The binder covered a patch of β-strands, rich in aromatic side chains and edged by acidic residues, on a malectin domain-containing protein from Stentor coeruleus. Every structure and binding outcome described here was computed rather than measured.

Target sequence: MKAIDGLFILTLTFKIVESCSTGKIYDLTYYFESSTNDILTCDNRAPVKAVSPGIYALNGPPALASIWDSKTNTNAYHCTMTEYFFIPALPYYVLITTFGDDYITVKINDVQVSEISTTAQCTYQVDKVATSYIKPGLNKLYIDANNQGSYGLFAYRLKIVSKFAA

Starting minibinder, 70 residues: MSEEEIYRALMRGFRALLKSLDEDEDPFEAVREMLKAAKAVNERLAERFKERFRSLGVPESVIKKAEEAA

This is the structural model for those sequences.
């Protein structure tokens, strides 16, 4: 998995074939995951690019990349994230996995994902069905992560299975 | 949403799709769908995506065919 972007570029150069539709079944599983590319707004401060806080590993399963606004800002009490993601195919099965230190609230397309508890402290919430919140095209993921003290962090992973329309 | 926010969302989708493809899978349909989505917003955004595809090593022939099919 480590050189996936590099491997994919190499794959593109080797596998580029003139083919408009091969009749291949295009059930693709793909992921939107927390990363240091996410933008966080914490405690009414200016938005910043997320960092890995490095305080403990979220090994899962599944392994998650924990994020916060700073490694050294131990007292941020709320971080919010609004990230948009585009789904170009028909999504028919979606799972969400989260972790919040201490608590996490998730909304997709302005609807709270009720399958994710807002009162389960420091808990892996694994593979909750989120299919009904997701639509083809543009989607909005909103997360409010609450830290009760010391270091905060949160993580998420959306697993999406789509039938890819040719 | 600003054009930059839309571009970011589309690129996130494209990167997610690229990571899901096996080495032997044809990326044509992923490229086509991203160009289709970008074109629906505006032609300037579609041109940005074509430049990005070129920088990622997608051959011009694939980009051209995907654009014609979009």
């Amino acid at each position: 998995m480590k050189a996936i972007d590099g491997l994919f570029i190499l794959t593109l150069t080797f596998k580029i074939v003139e083919s408009c539709s091969t009749g291949k079944i295009y059930d693709l599983t793909y992921y939107f995951e927390s990363s240091t590319n996410d933008i966080l707004t914490c405690d009414n401060r200016a938005p910043v690019k997320a960092v890995s806080p490095g305080i403990y590993a979220l090994n899962g399963p599944p392994a998650l990349a924990s994020i916060w606004d700073s490694k050294t800002n131990t007292n941020a009490y709320h971080c919010t994230m609004t990230e948009y993601f585009f789904i170009p195919a028909l999504p028919y099965y979606v799972l969400i996995t989260t972790f919040g230190d201490d608590y996490i609230t998730v909304k997709i397309n302005d609807v709270q994902v009720s399958e994710i508890s807002t009162t389960a402290q420091c808990t892996y919430q694994v593979d909750k069905v989120a299919t009904s919140y997701i639509k083809p095209g543009l989607n909005k993921l909103y997360i409010d992560a609450n830290n009760q003290g010391s270091y905060g962090l949160f993580a998420y992973r959306l697993k999406i299975v789509s039938k890819f329309a040719a | 949403m600003s054009e930059e926010e839309i571009y970011r969302a589309l690129m996130r989708g494209f990167r997610a799709l690229l990571k899901s493809l096996d080495e032997d899978e044809d990326p044509f349909e992923a490229v086509r769908e991203m160009l289709k989505a970008a074109k629906a917003v505006n032609e300037r955004l579609a041109e940005r995506f074509k430049e990005r595809f070129r920088s990622l090593g997608v051959p011009e022939s694939v980009i051209k065919k995907a654009e014609e099919a979009a």

The binder's first helix lay across the target's Tyr30, Phe32, Tyr84 and Phe86, while its second reached the target's Tyr26, Phe86, Pro88 and Phe164. All mutations were in the binder. Each variant was built on and compared with the reference, the best design up to that point.

Were the binder to take on Leu10Phe, the predicted result would be a loss of binding. Leu10, in the first helix, had rested against the target's Phe86, and the variant could not be placed reliably. A rigid ring may have been too bulky there.

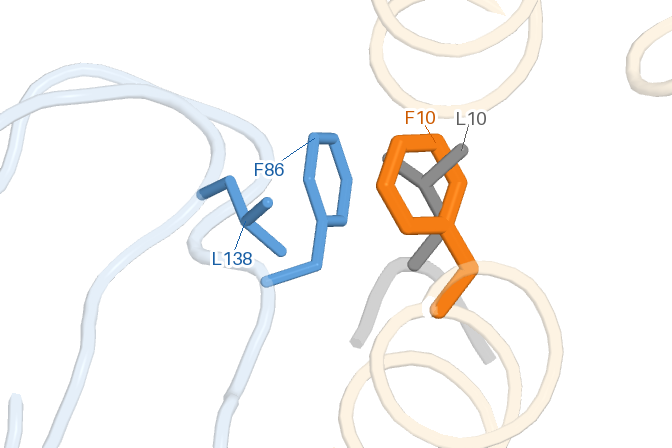
Leu10Phe beside the target's Phe86 and Leu138, with the old side chain gray, the new one orange and target residues blue. Throughout, dashed lines are the polar contacts of just the one model drawn; the text follows the consensus of the predictions, so the two can differ.

Predicted affinity for the Met1Leu and Phe28Leu variant stayed about the same. Met1, at the N-terminus, had touched the target's Tyr84 and Leu138, and leucine kept only Tyr84. Position 28, in the second helix, had no stable contact before or after, and binder Met34 left the target's Pro88. Leucine seemed an adequate stand-in for the flexible, nonpolar methionine.

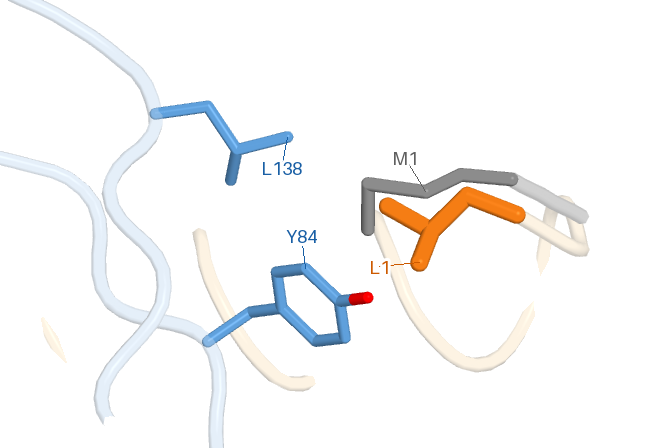
Met1Leu with the target's Tyr84 and Leu138.

When introduced into the binder, Met1Gln severely impaired predicted binding, and no dependable pose emerged. Glutamine is close to methionine in length, so its polar amide was the likely mismatch with the target's Tyr84 and Leu138.

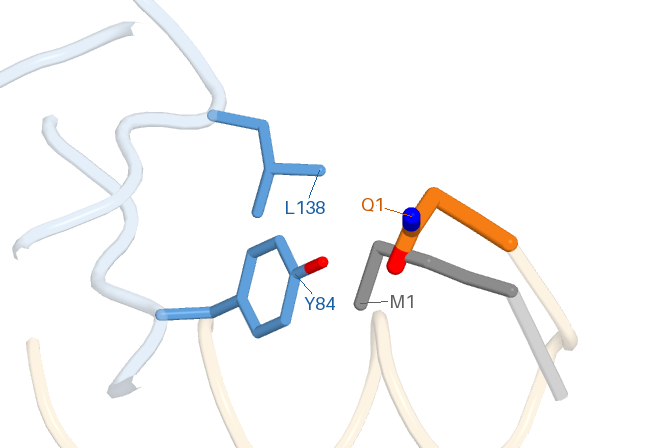
Met1Gln near the target's Tyr84 and Leu138.

Against the reference, Arg12Leu with Glu25Ala was predicted to be roughly equivalent. Arg12, in the first helix, had lain against the target's Phe32, formed salt bridges with Asp38 and Glu83, and hydrogen-bonded to Tyr156 and the Glu33 backbone. Leucine merely grazed the target's Tyr30. The binder shifted, losing backbone hydrogen bonds to the target's Asn37 and Phe86. However, loop position 25, previously free, now met the target's Tyr26 and bonded to it through the backbone, and binder Ala16 and Leu17 reached the target's Leu28. Such gains may have offset the losses.

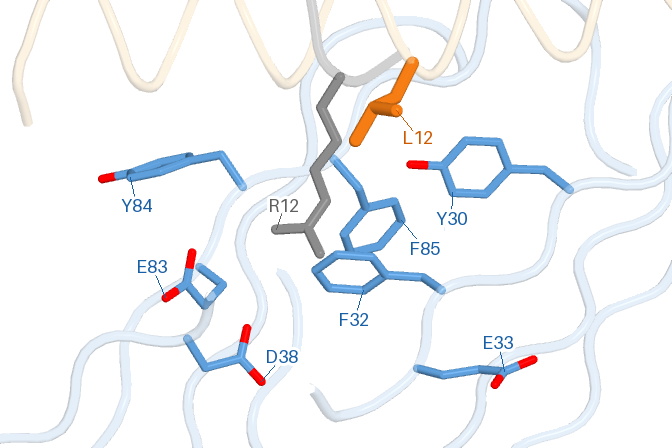
Arg12Leu among target residues including Phe32, Asp38 and Glu83.

Together, Arg8Met, Arg12Leu, Met34Val and Leu56Trp greatly weakened predicted binding, leaving the pose uncertain. Arg8 had bonded to the target's Asn37 backbone and paired with Glu83, Met34 had touched its Phe86 and Pro88, and Leu56 had no regular partner. Removing both arginines from the acidic edge was a plausible cause, though no single mutation could be blamed.

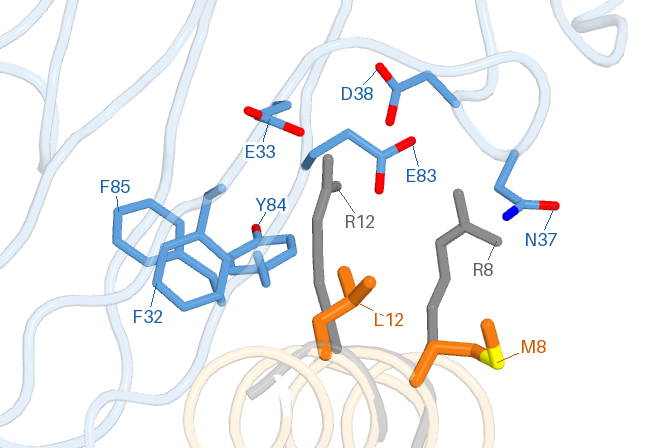
Arg12Leu and Arg8Met laid onto the earlier design's pose, near the target's Asn37, Asp38 and Glu83.

With Met1Phe in place, the target was predicted to be engaged worse than by the reference. The model found no convincing arrangement. Since leucine had been tolerated, the spot beside the target's Tyr84 and Leu138 seemed to prefer an aliphatic side chain to an aromatic one.

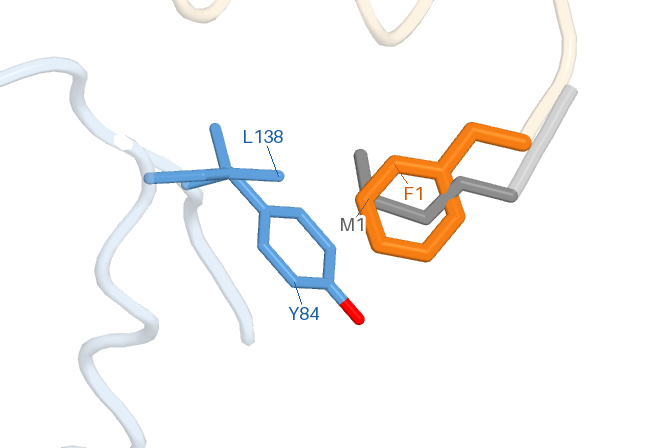
Met1Phe next to the target's Tyr84 and Leu138.

Were the binder to carry Leu10Trp, a large loss of binding would be expected. The variant had no trustworthy pose. Tryptophan is larger than phenylalanine and cost more, consistent with limited room against the target's Phe86.

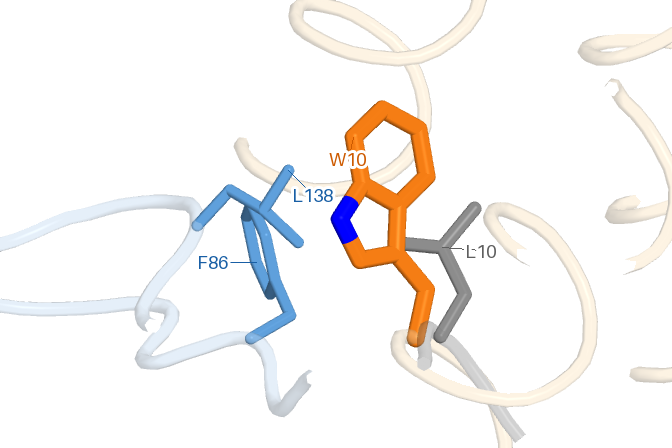
Leu10Trp with the target's Phe86 and Leu138.

Predicted affinity for the Leu18Asn and Asp24Asn variant went down, and its placement was unclear. Neither original residue had held a lasting contact with the target, so the interface did not explain this. Asparagine, a poor helix former, might have unsettled the first helix at position 18.

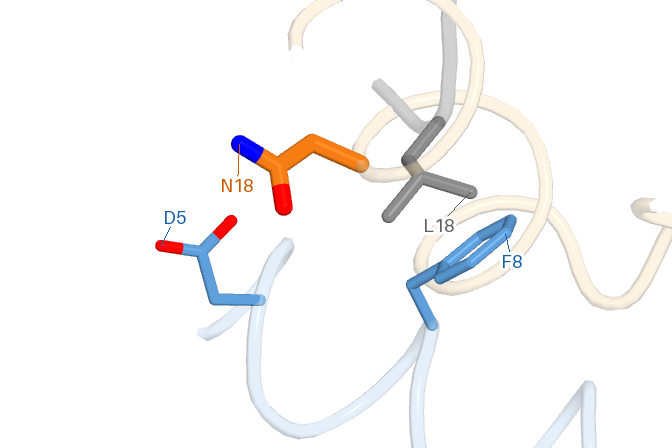
Leu18Asn laid onto the earlier design's pose, with the target's Asp5 and Phe8.

Once introduced, Ala16Ser impaired modelled binding, with no well-defined complex. The methyl group of Ala16 had sat against the target's Tyr30 and Phe32. A hydroxyl there may have lost its water without finding a hydrogen-bond partner.

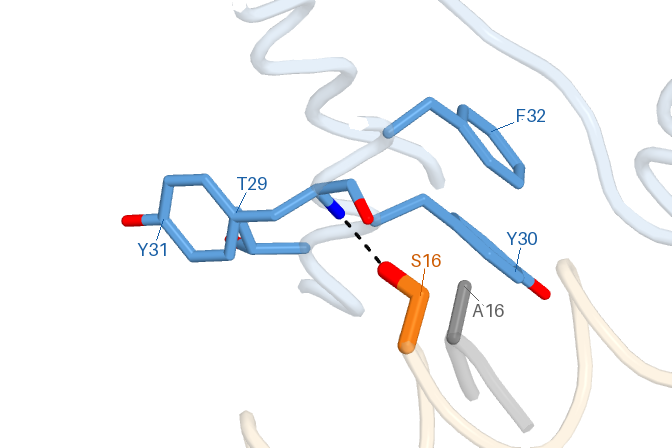
Ala16Ser beside the target's Tyr30 and Phe32.

Compared with the reference, Glu25Gln with Glu29Val was predicted to be stronger. Glu29, in the second helix, had touched and hydrogen-bonded to the target's Tyr26. In the shifted pose, Val29 met the target's Phe164 and Gln25 took up contact with Tyr26, although binder Ala9 lost its backbone bond to the target's Phe86. Uncharged side chains probably suited these rings better, but the two effects were not separated. This variant became the reference.

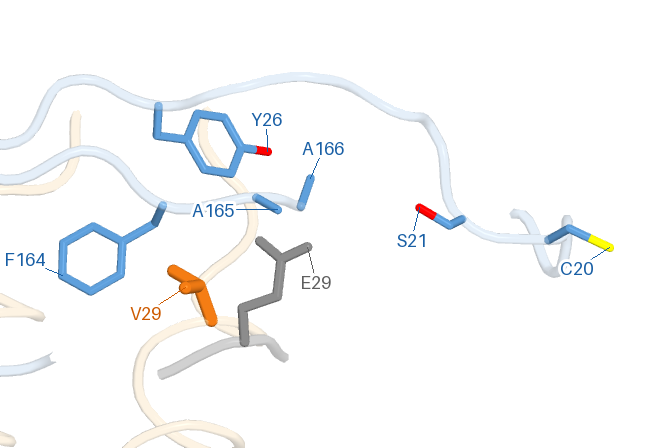
Glu29Val near the target's Tyr26 and Phe164.

Gly13Ser strengthened predicted binding and was carried forward. Glycine, midway along the first helix, had only brushed the target's Phe32 and Phe86. Serine fitted against both and hydrogen-bonded to the Phe86 backbone. It appeared to fill a small gap while giving its hydroxyl a partner.

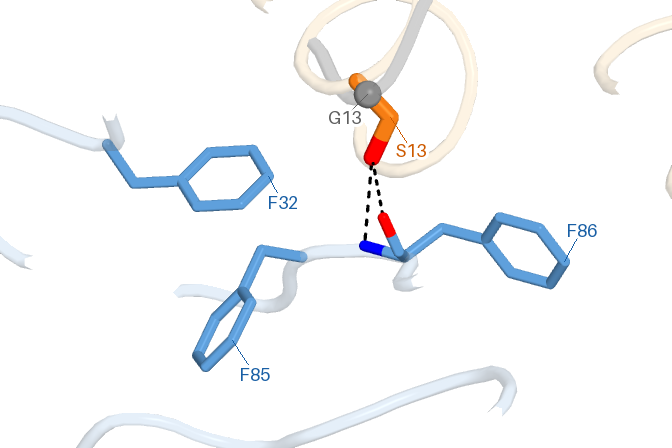
Gly13Ser with the target's Phe32, Phe85 and Phe86.

With Ser13Arg and Pro27Tyr in place, predicted engagement of the target was far worse, and the binder could not be positioned with confidence. A long, charged arginine was unlikely to fit where serine had nestled against the target's Phe32 and Phe86. Pro27 had no persistent target contact, but replacing it could also have disturbed the binder's loop.

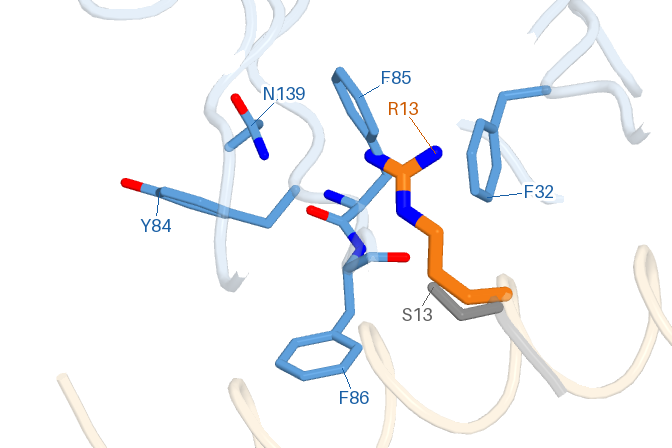
Ser13Arg laid onto the earlier design's pose, among target residues including Phe32 and Phe86.

Were the binder to take on Leu10Arg, predicted binding would fall sharply. No reliable pose was found. Like the aromatic replacements, arginine was larger than leucine, and it also brought a charge to the nonpolar contact with the target's Phe86.

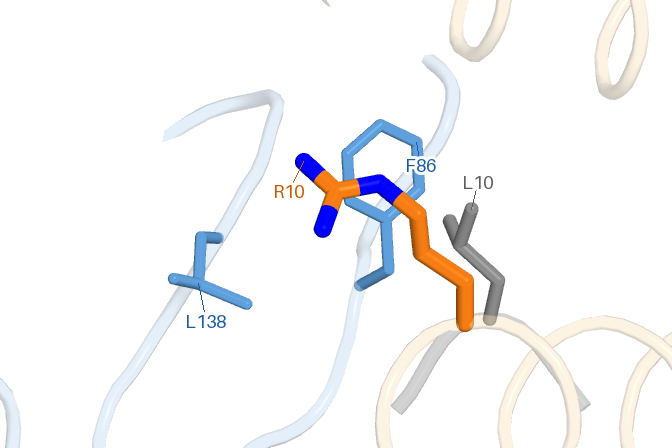
Leu10Arg near the target's Phe86 and Leu138.

Predicted affinity for the Phe28Tyr variant was essentially unchanged, so the reference stood. Phe28 had by then come to rest on the target's Val17, whereas tyrosine only skimmed its Phe14. Binder Asp24 also lost a backbone hydrogen bond to the target's Lys15. These contacts near the target's N-terminus seemed to matter little.

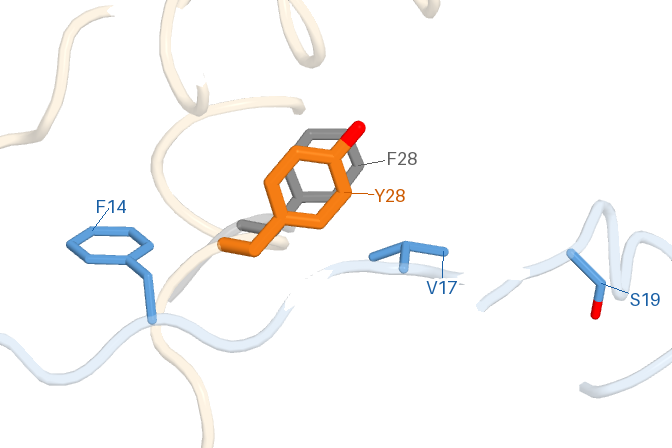
Phe28Tyr with the target's Phe14, Val17 and Ser19.

When introduced together, Arg15Ile, Arg32His, Val58Ser and Lys65Gln badly impaired predicted binding. Arg32, in the second helix, had hydrogen-bonded to the target's Ala165 backbone. Arg15 had lightly touched the target's Ile4, and Lys65 its Glu18 and Ser19, while Val58 had no firm contact. None of the replacements held on to the target. The pose moved, parting binder Glu33 from the target's Pro88 and Asp24 from its Lys15. The lost Arg32 bond may have contributed, but it was not tested alone.

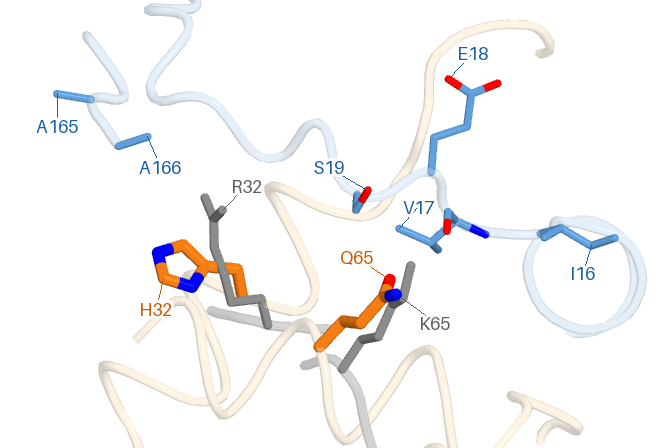
Lys65Gln and Arg32His near the target's Glu18, Ser19 and Ala165.

Relative to the reference, Ala16Val with Arg32Ala was predicted to be weaker. Valine kept alanine's contacts with the target's Tyr30 and Phe32, but Ala32 could not reach its Ala165 backbone. The binder shifted, gaining contacts with the target's Pro88 and Leu28 and losing the bond to Lys15. Either the missing arginine or the extra bulk at position 16 could have been responsible.

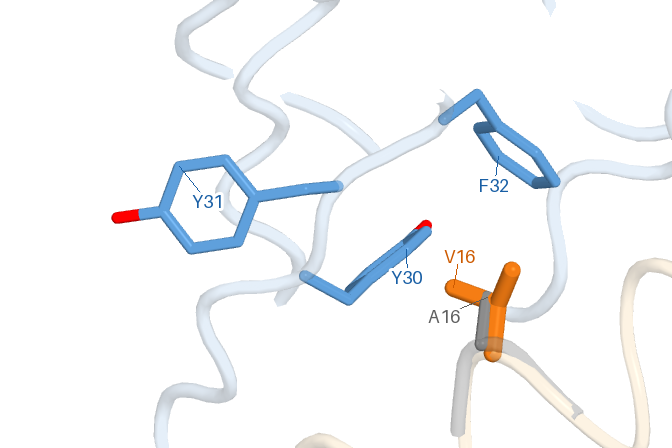
Ala16Val beside the target's Tyr30, Tyr31 and Phe32.

The combination of Met1Pro, Met11Leu, Met34Ile and Arg52Asp strengthened predicted binding and became the reference. Proline, compact and aliphatic, retained the contacts with the target's Tyr84 and Leu138. Ile34 touched the target's Phe86 more lightly than methionine had, position 11 stayed clear, and position 52 gave up a faint contact with the target's Ile4. As the pose adjusted, binder Glu5, Ala9 and Val29 gained contacts with the target's Tyr84, Phe85 and Ala166, respectively, while the Lys15 bond was lost. Better overall seating may have explained the gain, which could not be assigned to one mutation.

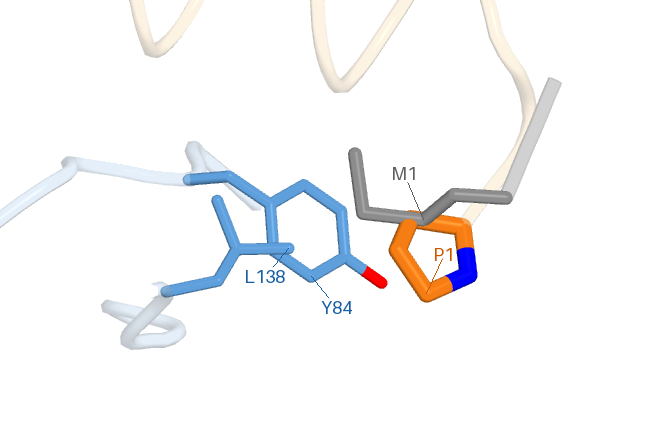
Met1Pro with the target's Tyr84 and Leu138.

With Leu17Val in place, the target was predicted to be engaged far better than by the reference, and the mutation was kept. Leu17, late in the first helix, had touched the target's Tyr30, Pro88 and Phe164. Valine exchanged Pro88 for Leu28. Binder Ser20 also reached the target's Leu28 and hydrogen-bonded to its Thr29 backbone, and binder Asp26 bonded to the target's Ser21, although Glu33 left the target's Phe164. The shorter side chain probably let this end of the helix settle closer to the strand.

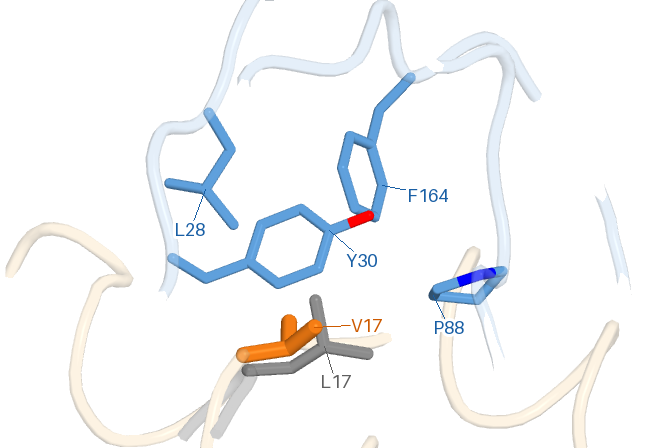
Leu17Val among the target's Leu28, Tyr30, Pro88 and Phe164.

That variant was the best overall, with a confidently modelled interface and much stronger predicted binding than the starting design. It carried Met1Pro, Met11Leu, Gly13Ser, Leu17Val, Glu25Gln, Glu29Val, Met34Ile and Arg52Asp.

Final sequence: PSEEEIYRALLRSFRAVLKSLDEDQDPFVAVREILKAAKAVNERLAERFKEDFRSLGVPESVIKKAEEAA

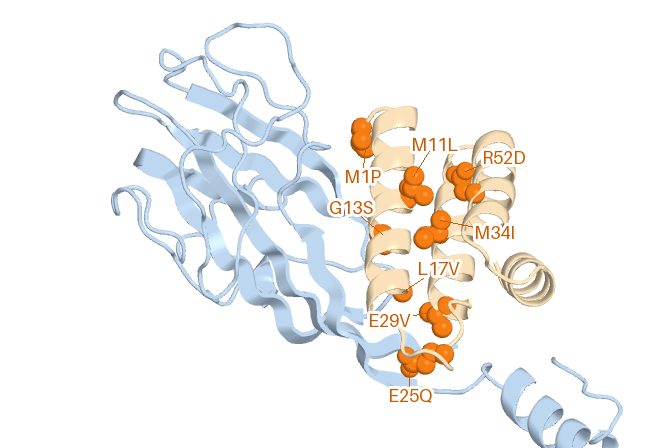
The final complex, with the target pale blue, the binder pale orange and side chains that differ from the start as orange spheres.

Overall, the predictions favored a helix with small or medium side chains against the target's aromatic strands. That meant leucine at binder position 10 against Phe86, serine at 13 bonding to the Phe86 backbone, alanine at 16 over Tyr30, and valine at 17 against Leu28, Tyr30 and Phe164. An aliphatic residue at position 1 suited the target's Tyr84, and the uncharged pair Gln25 and Val29 suited its Tyr26 and Phe164.

Around this core, the best design kept Arg8 and Arg12 at the target's Glu83 and Asp38, and Arg32 at its Ala165 backbone, though none was tested alone and Arg12 was replaceable in one shifted pose. The predictions argued against larger or charged residues at binder position 10, glutamine or phenylalanine at 1, and serine at 16, and less directly against arginine at 13 or the removal of Arg32.